A small helical site on an archaeal S49 family peptidase posed a mixed chemical problem: methionine, cysteine and alanine lay among acidic side chains, histidines and an asparagine. A binder had to cover the nonpolar surface without leaving its polar neighbours buried and unpaired.

Target sequence: MTPRERELMTGMGNCYASCHEDFEHTVEMVGDARGLSIDQVKSMLEDIRGKYGKDLDYQKLRGRLPKDFPL

Starting antibody Fv: VH: QVQLVQSGAEVKKPGSSVKVSCKASGYTFTDYDIHWVRQAPGQGLEWMGIIFPDDGLTYYNQRFKGRVTITADESTSTAYMELSSLRSEDTAVYYCARYDHEKDYILYWGQGTLVTVSS VL: DIVMTQTPLSLSVTPGQPASISCRSSQSLLHSNGNTYLHWYLQKPGQSPQLLIYKASNRLSGVPDRFSGSGSGTDFTLKISRVEAEDVGVYYCMQDLRYLWTFGQGTKLEIK

The two are predicted to dock like this:
Amino acid sequence: MTPRERELMTGMGNCYASCHEDFEHTVEMVGDARGLSIDQVKSMLEDIRGKYGKDLDYQKLRGRLPKDFPL
Amino acid sequence: QVQLVQSGAEVKKPGSSVKVSCKASGYTFTDYDIHWVRQAPGQGLEWMGIIFPDDGLTYYNQRFKGRVTITADESTSTAYMELSSLRSEDTAVYYCARYDHEKDYILYWGQGTLVTVSS
Amino acid sequence: DIVMTQTPLSLSVTPGQPASISCRSSQSLLHSNGNTYLHWYLQKPGQSPQLLIYKASNRLSGVPDRFSGSGSGTDFTLKISRVEAEDVGVYYCMQDLRYLWTFGQGTKLEIK
């Protein structure tokens, strides 16, 4: 993952608790911090999963998040 | 035990700045966000902003746009709130706060820091 | 932002009498997880806010049972069945459904 892609996944891991584990609110919070829309963040997260979904680094960051998040 | 200990009371002149510290203990500082809230004398509570200490990312209430800066120092487990261009209306008690890591309804509050802006 | 509106803003009560405080939110505070993220705080004179009721109706351990919370969606009530002298202070409703916390204006409770 690029530094920017890693930063986005890290942001998800930081924000989800403040959003009571709600995916939509977590995405919104992460996007607001970065000047990105909800759709932009979702698109980036889908792209990251498509590129790196089997990588150990991705799996570690994904493992911080609720299992029911669509990642 | 989670604790948030704030710096002492300050008296400031209009047009100056104040920086309030909030030292955290009893948990991993970079795992949790820190909120800042203020209360003017005889008035209600007003949310100022939030910081995520691990990446330093912040959000501010639009009412404070351009005047508030929130920072964090991982090495000392300390968050800071700086308010610039002080006015008499900024006289308030300033609090930092954090959620319990297991109970999403319990907040740990700092003891509050009185900032007085003399006119 | 979710706007929180409290009524009344001031309340003067004879000791032993009931008190009731209303809070209305501009949006539903019901989360998809089934929780309602509305909380009641008491700020006693010279102190930090103290949690009384969490998630609309749950009394925090150690809070006297004369305090109760009710309501759903956008309309909430805090009741004190018998007001005592130590209950004086300012009561706030607060929402943390969204990370941008908002508070009601506060209700000052006094003994007459």
């Amino acid at each position: 993952m690029t530094p920017r892609e890693r930063e986005l996944m890290t942001g998800m891991g930081n924000c989800y608790a403040s959003c009571h584990e709600d995916f939509e609110h977590t995405v919104e919070m992460v996007g607001d911090a970065r000047g990105l829309s909800i759709d932009q963040v979702k698109s980036m997260l889908e792209d990251i999963r498509g590129k790196y979904g089997k990588d150990l680094d991705y799996q570690k960051l994904r493992g911080r998040l609720p299992k029911d998040f669509p990642l | 035990q989670v604790q948030l200990v704030q710096s002492g009371a300050e008296v400031k002149k209009p047009g100056s700045s104040v920086k309030v510290s909030c030292k955290a203990s009893g948990y991993t500082f970079t795992d949790y966000d820190i909120h800042w809230v203020r209360q003017a004398p005889g008035q209600g509570l007003e949310w100022m902003g939030i910081i995520f200490p691990d990446d330093g990312l912040t959000y501010y209430n639009q009412r404070f746009k351009g005047r508030v800066t929130i920072t964090a120092d991982e090495s000392t487990s300390t968050a800071y709130m700086e308010l610039s261009s002080l006015r008499s209306e900024d006289t308030a008690v300033y609090y930092c706060a954090r959620y319990d890591h297991e109970k999403d309804y319990i907040l740990y509050w700092g003891q509050g820091t009185l900032v007085t802006v003399s006119s | 932002d979710i706007v929180m509106t409290q009524t009344p803003l001031s309340l003067s009560v004879t000791p032993g009498q009931p008190a009731s405080i209303s809070c209305r939110s501009s949006q539903s505070l019901l989360h998809s997880n089934g929780n309602t993220y509305l909380h009641w705080y008491l700020q006693k004179p010279g102190q930090s806010p103290q949690l009384l009721i969490y998630k609309a109706s749950n009394r925090l351990s150690g809070v006297p049972d004369r305090f109760s919370g009710s309501g759903s969606g956008t309309d909430f009530t805090l009741k004190i069945s018998r007001v005592e002298a130590e209950d004086v202070g300012v009561y706030y409703c607060m929402q943390d459904l969204r990370y941008l916390w908002t508070f009601g204006q506060g209700t000052k409770l006094e003994i007459k």

All structures and outcomes described here were computed, and none was checked by experiment. Binder residues are marked HC (heavy chain) or LC (light chain), and unmarked residues belong to the target. Numbering is sequential along each chain and follows no antibody scheme.

In the starting model, which was the current lead at the outset, HC Phe52 and HC Tyr59 of CDR-H2 converged on Met29, and HC Asp33 hydrogen-bonded to Ser18. The target's loop residue His20 was surrounded by HC Asp104, LC His31, LC Tyr37 and LC Asp96. From CDR-L3, LC Arg98 paired with Glu28, and LC Tyr99 reached Met29 and Asp32.

The candidate HC Asp54→Glu + LC Tyr99→His ranked level with the start and was not kept. In CDR-H2, the aspartate had only grazed Asn14, whereas the longer glutamate rested against it and formed a salt bridge with Arg64. The histidine preserved the tyrosine's Met29 contact and Asp32 hydrogen bond, adding packing on Glu28 and a backbone hydrogen bond to His25. These extra contacts brought no net advantage.

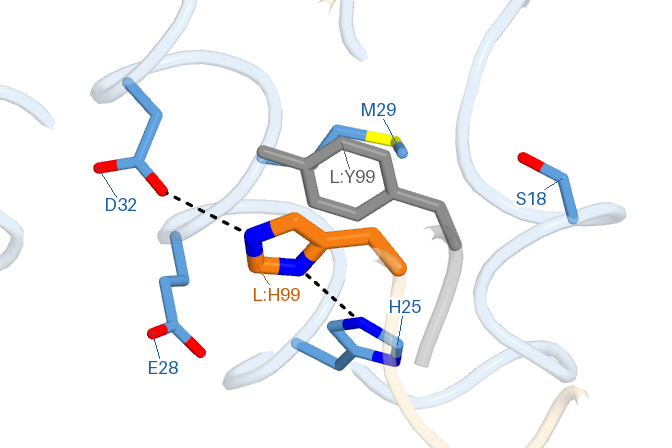
LC Tyr99→His is shown near Ser18, His25, Glu28, Met29 and Asp32, with the old side chain gray, the new one orange and target residues blue. Only one of the repeated predictions is pictured each time, with dashes for its possible hydrogen bonds; some don't hold up in repeat predictions, and the text doesn't count them.

HC Tyr59→Asp + LC Asp96→Glu underperformed the current lead in silico. The tyrosine had covered Met29, Asp32 and Ala33, while LC Asp96 had bonded to His20 through its backbone. The candidate could not be placed reliably. Trading an aromatic ring for a carboxylate near Asp32 plausibly cost packing and added repulsion, although the swaps were not separated.

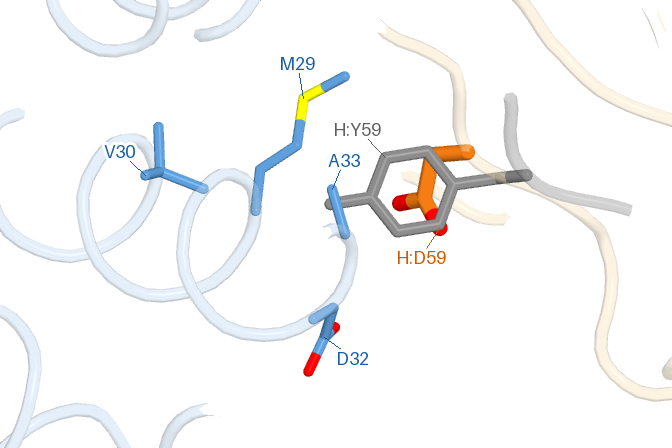
HC Tyr59→Asp is shown with Met29, Val30, Asp32 and Ala33.

HC Asp54→Glu + LC Leu100→Pro scored far below the current lead. Neither original residue had a firm target contact, and no dependable pose emerged. Since the glutamate had been tolerated in another pairing, suspicion fell on the proline, whose constrained backbone may have distorted CDR-L3.

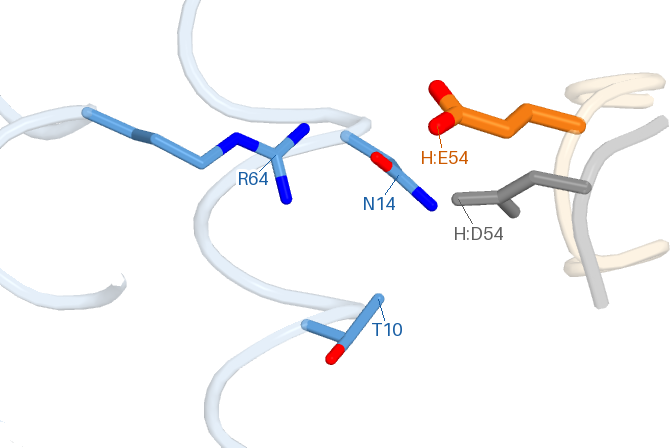
HC Asp54→Glu is shown with Thr10, Asn14 and Arg64.

With LC His31→Tyr + LC Tyr37→Thr, the design ranked lower. Both CDR-L1 residues had lain against His20, and LC His31 had also hydrogen-bonded to its backbone. The new arrangement was uncertain, but enlarging one ring and removing the other may have spoiled the fit around this target loop.

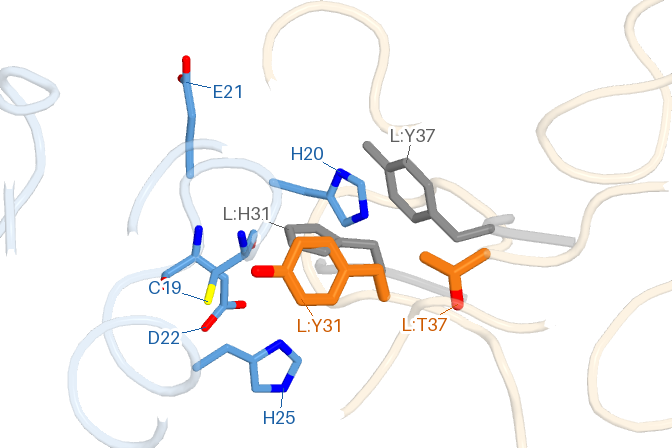
LC His31→Tyr + LC Tyr37→Thr is overlaid on the earlier pose beside Cys19, His20, Glu21, Asp22 and His25.

HC Phe52→Met + HC Asp104→Pro was predicted to impair binding. The phenylalanine had spanned Asn14, Cys15 and Met29, and the CDR-H3 aspartate had hydrogen-bonded to His20. No trustworthy geometry was obtained. Methionine lacks a rigid, flat face and proline lacks a polar side chain, so either swap could have been responsible.

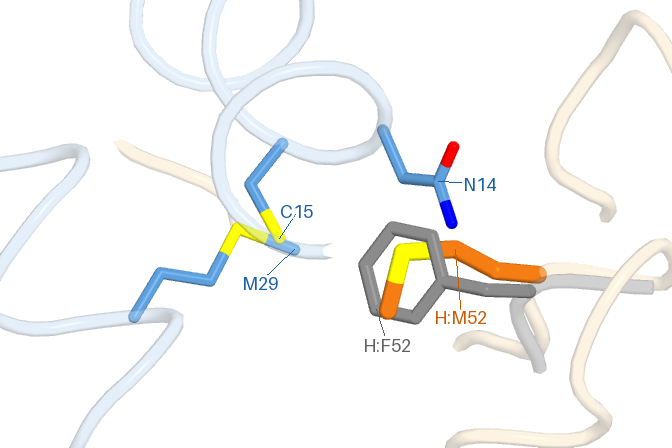
HC Phe52→Met is shown with Asn14, Cys15 and Met29.

HC Thr58→Ala + HC Tyr99→Arg outperformed the start in silico by a wide margin and became the current lead. Neither position, in CDR-H2 and CDR-H3 respectively, touched the target consistently before or after. Elsewhere, HC Tyr59 gained a hydrogen bond to Arg34. An indirect effect on loop shape was possible, but the contacts explained neither the size of the gain nor which swap supplied it.

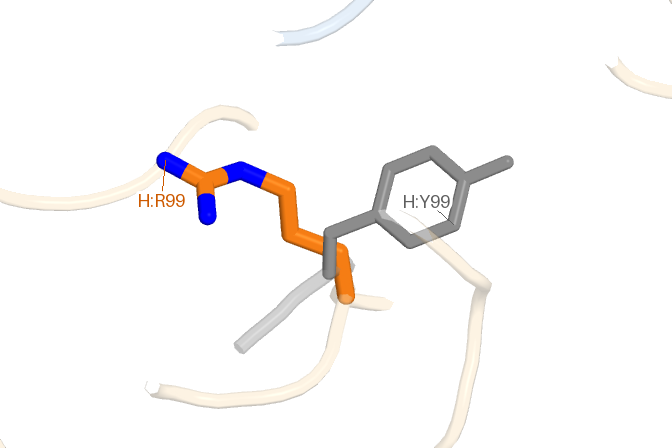
HC Tyr99→Arg is shown with no target residue near enough to be drawn.

On this background, HC Asp55→Ile + HC Tyr59→Phe ranked lower. The isoleucine still touched Asn14 but gave up the aspartate's hydrogen bond to it and its contact with Thr10. The phenylalanine stayed on Cys15, Met29 and Ala33 without bonding to Arg34, and LC Arg98 lost its hydrogen bond to His25. Gains elsewhere, including HC Ile50 against Met29, apparently did not offset these polar losses.

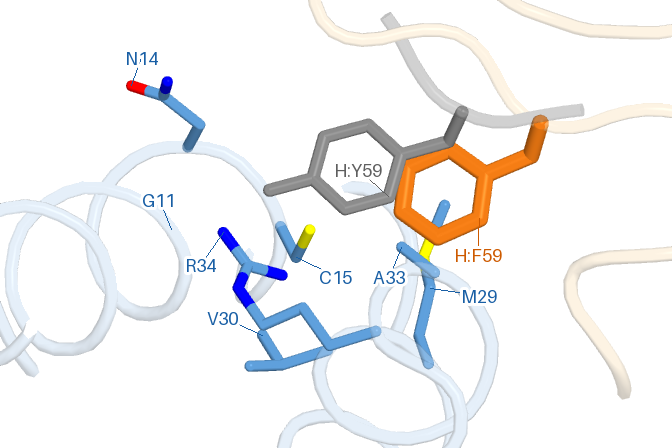
HC Tyr59→Phe is shown with Gly11, Asn14, Cys15, Met29, Ala33 and Arg34.

HC Tyr59→Lys + LC Arg98→Ile scored far below the current lead. The swaps removed the ring covering Cys15, Met29 and Ala33, along with the arginine that engaged His25 and Glu28. No credible pose was found. Isoleucine cannot form a salt bridge, and lysine would probably have brought unwelcome charge to a nonpolar patch beside Arg34.

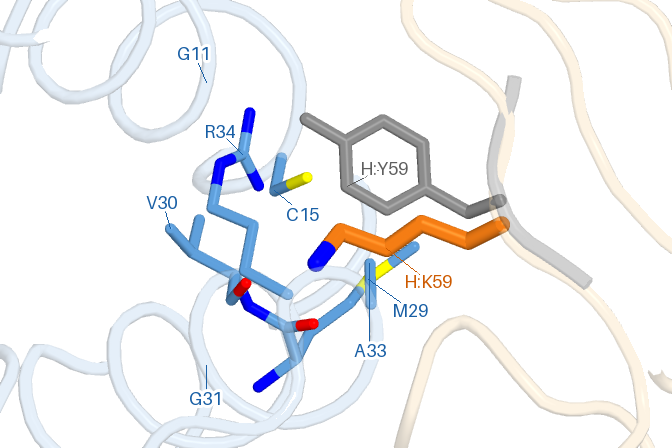
HC Tyr59→Lys is overlaid on the earlier pose near Cys15, Met29, Ala33 and Arg34.

The candidate HC Phe52→Ile + HC Asp55→Ser underperformed in silico. The isoleucine kept Asn14 but no longer reached Cys15. The serine merely brushed Asn14, where the aspartate had bonded to it and touched Thr10. HC Tyr59 also lost its Arg34 bond, although HC Asp33 gained one to Ser18. The smaller side chains seemed to cover this helix less well.

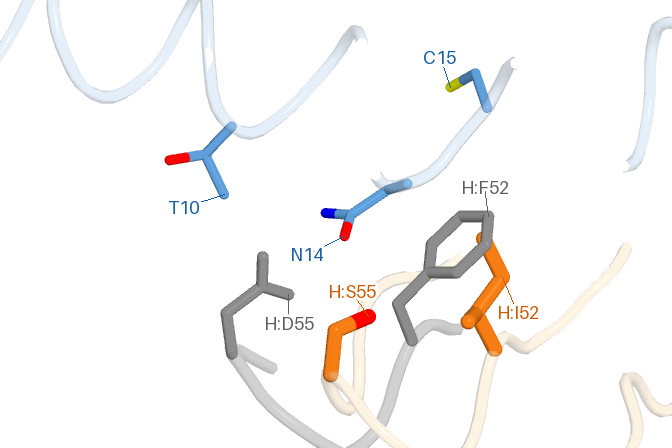
HC Phe52→Ile + HC Asp55→Ser is shown with Thr10, Asn14 and Cys15.

HC Tyr32→His + HC Asp54→Glu left the ranking essentially unchanged and was not adopted. The CDR-H1 position had no persistent target contact with either ring. HC Asp54 already formed a salt bridge with Arg64 in the current lead, and glutamate reproduced it, consistent with a site that accepted either length of acid.

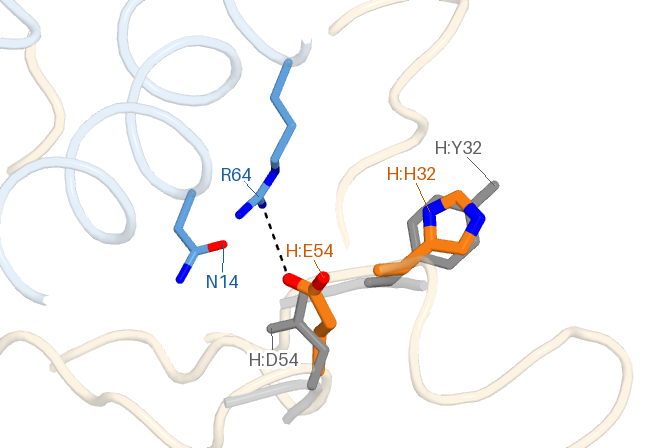
HC Tyr32→His + HC Asp54→Glu is shown with Asn14 and Arg64.

HC Asp55→Asn + LC Tyr99→Asn was predicted to impair binding severely. The aspartate had engaged Thr10 and Asn14, and the tyrosine had lain over Met29 and Asp32. Neither asparagine could be located with confidence. Lost charge in CDR-H2, lost aromatic surface in CDR-L3, or both could have accounted for the drop.

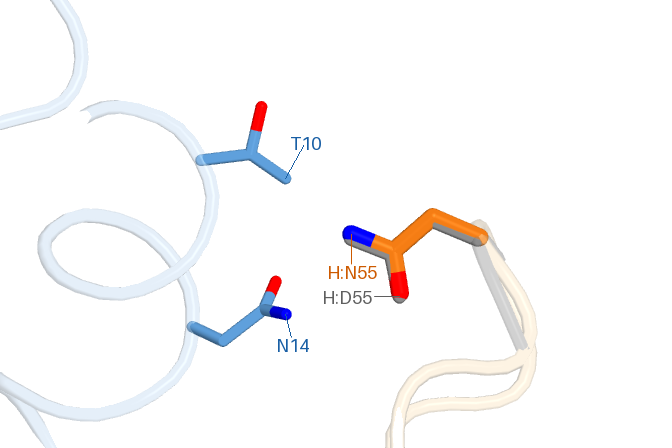
HC Asp55→Asn is overlaid on the earlier pose beside Thr10 and Asn14.

HC Tyr59→Phe + LC Leu97→Ser ranked lower than the current lead. The phenylalanine retained only Ala33, losing Cys15, Met29 and the Arg34 bond, while the CDR-L3 serine skimmed His20 and His25 much as the leucine had. Together with the earlier phenylalanine candidate, this suggested a role for the tyrosine hydroxyl, though a second swap was present each time.

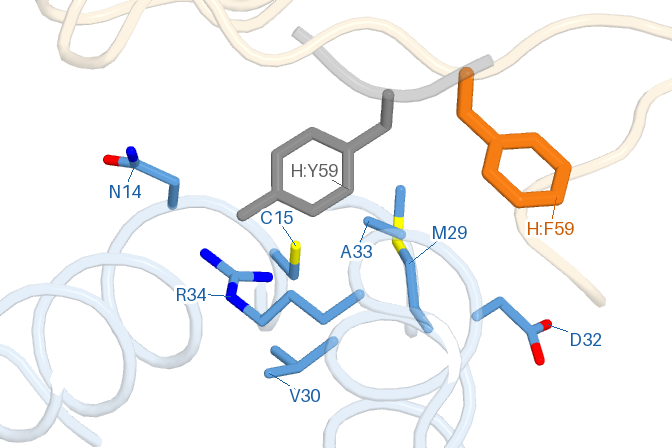
HC Tyr59→Phe is shown with Asn14, Cys15, Met29, Asp32, Ala33 and Arg34.

HC Asp54→Gln + LC Leu97→Asn scored above the current lead and replaced it. The glutamine reduced the Arg64 salt bridge to a glancing contact, so that ion pair appeared dispensable. The asparagine, like the leucine, hardly met His20 and His25, but LC Ser32 gained a hydrogen bond to Asp22. A small adjustment of the light-chain loops may have helped, although neither swap could be credited alone.

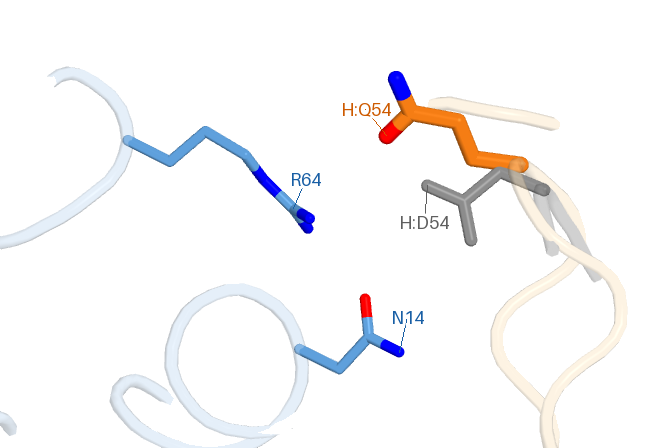
HC Asp54→Gln is shown with Asn14 and Arg64.

Made from that design, LC Arg98→Lys + LC Tyr99→Asp ranked far lower. The arginine had packed against His25, hydrogen-bonded to it and paired with Glu28, while the tyrosine had covered Met29 and bonded to Asp32. The candidate's pose was unresolved. Lysine retained the charge without the flat guanidinium group, and aspartate probably faced repulsion from Glu28 and Asp32.

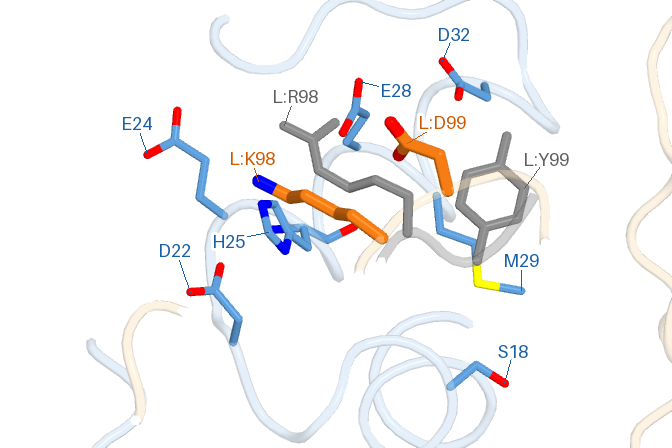
LC Arg98→Lys + LC Tyr99→Asp is overlaid on the earlier pose near His25, Glu28, Met29 and Asp32.

LC Asn97→Leu + LC Tyr99→His underperformed markedly in silico. The restored leucine made a backbone hydrogen bond to His20, and the histidine touched Glu28 and Met29 but lost Asp32. CDR-H2 also changed partners: HC Tyr59 left Cys15, Met29 and Ala33, while HC Asp55 and HC Leu57 engaged Arg34. The same histidine had been tolerated earlier, when it kept the Asp32 bond, so its effect may have depended on the surrounding sequence. Undoing the asparagine may also have contributed.

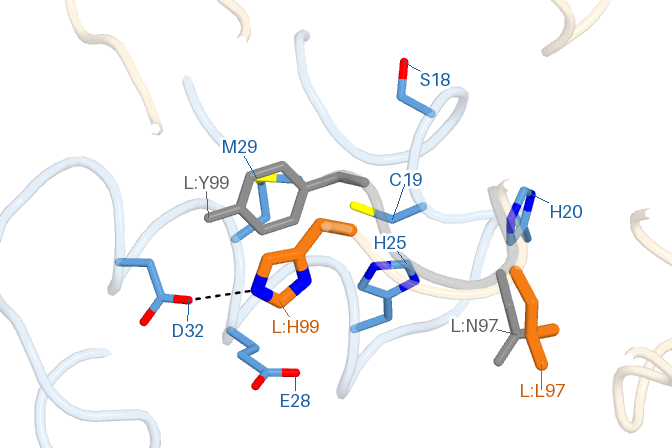
LC Asn97→Leu + LC Tyr99→His is shown with His20, His25, Glu28, Met29 and Asp32.

For LC Tyr37→Lys + LC Arg98→Asn, binding was predicted to be greatly impaired. The tyrosine had flanked His20, and the arginine had held His25 and Glu28. Modelling gave no reliable placement, but a flexible cation was presumably a poor substitute for the ring, and a short, neutral amide could not preserve the salt bridge.

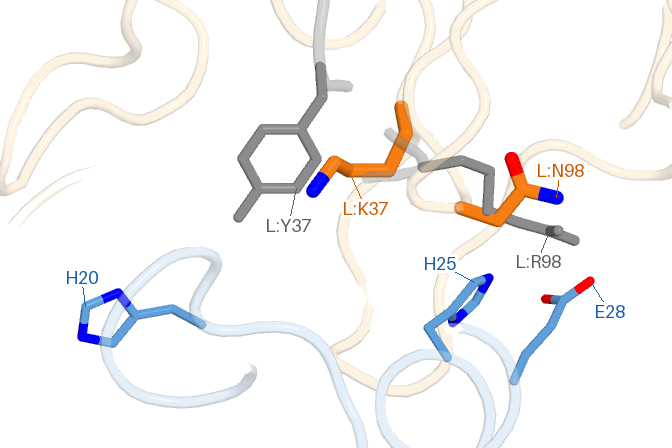
LC Tyr37→Lys + LC Arg98→Asn is shown with His20, His25 and Glu28.

HC Leu57→Val + LC Tyr99→Pro scored far below the current lead. In CDR-H2, the valine rested on Arg34, whereas the leucine had grazed Glu7, Thr10 and Asn14. The proline lost Asp32 and scarcely reached Met29. HC Tyr59 also left Cys15 and Ala33, and LC Arg98 lost its His25 bond. New heavy-chain polar contacts with Ser18, Arg34 and Arg64 seemingly could not make up for the disrupted packing.

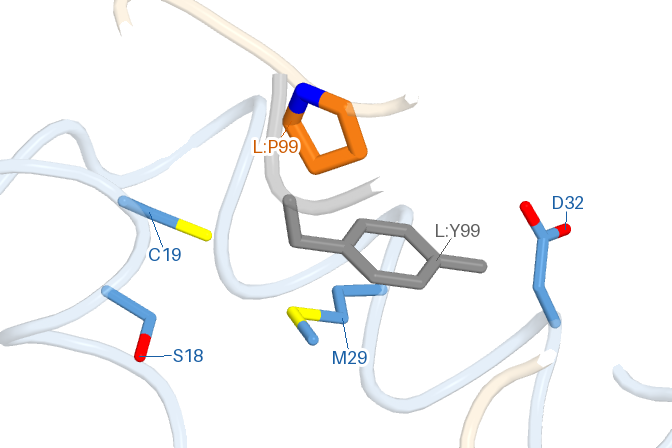
LC Tyr99→Pro is shown with Ser18, Cys19, Met29 and Asp32.

The candidate LC His31→Asn + LC Tyr99→Phe ranked lower. The histidine had bonded to the Cys19 backbone and lain against His20 and Asp22, whereas the asparagine only brushed His20 and His25. The phenylalanine preserved packing on Met29 and Asp32 but had no hydroxyl to bond to the latter, and the LC Arg98 bond to His25 also disappeared. Losses at either position could have explained the decline.

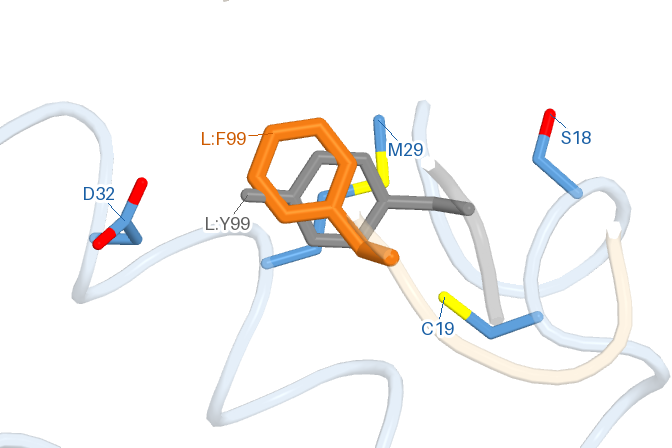
LC Tyr99→Phe is shown with Ser18, Cys19, Met29 and Asp32.

The best design overall carried HC Asp54→Gln + HC Thr58→Ala + HC Tyr99→Arg + LC Leu97→Asn. It ranked far higher than the start, and its interface was predicted with confidence.

Final sequence: VH: QVQLVQSGAEVKKPGSSVKVSCKASGYTFTDYDIHWVRQAPGQGLEWMGIIFPQDGLAYYNQRFKGRVTITADESTSTAYMELSSLRSEDTAVYYCARRDHEKDYILYWGQGTLVTVSS VL: DIVMTQTPLSLSVTPGQPASISCRSSQSLLHSNGNTYLHWYLQKPGQSPQLLIYKASNRLSGVPDRFSGSGSGTDFTLKISRVEAEDVGVYYCMQDNRYLWTFGQGTKLEIK

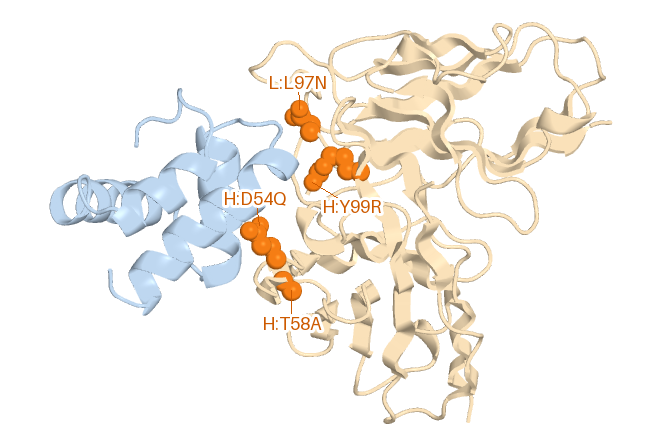
The whole final complex is shown with the target pale blue, the binder pale orange and the side chains that differ from the start as orange spheres.

Taken together, the predictions favored aromatic cover for the target's helices, with polar partners alongside. HC Tyr59 lay over Cys15, Met29 and Ala33, and LC Tyr99 covered Met29 while bonding to Asp32. HC Phe52 supplied a ring, and HC Asp55 a hydrogen bond, at Asn14. LC Arg98 offered a long, flat-tipped cation to His25 and Glu28. Around His20, the preferred design kept the rings of LC His31 and LC Tyr37 and hydrogen bonds from HC Asp104 and the LC Asp96 backbone, with LC Ser32 bonding to nearby Asp22.

The predictions disfavored candidates that shrank these rings, removed the hydroxyl of HC Tyr59 or LC Tyr99, placed charge at either position, replaced HC Asp55 or LC Arg98, or put proline into CDR-H3 or CDR-L3. Because all swaps came in pairs, these preferences remained inferences for any single residue. The computed gains came from leaving the main contact residues intact and varying nearby positions that, in the final model, touched the target little or not at all.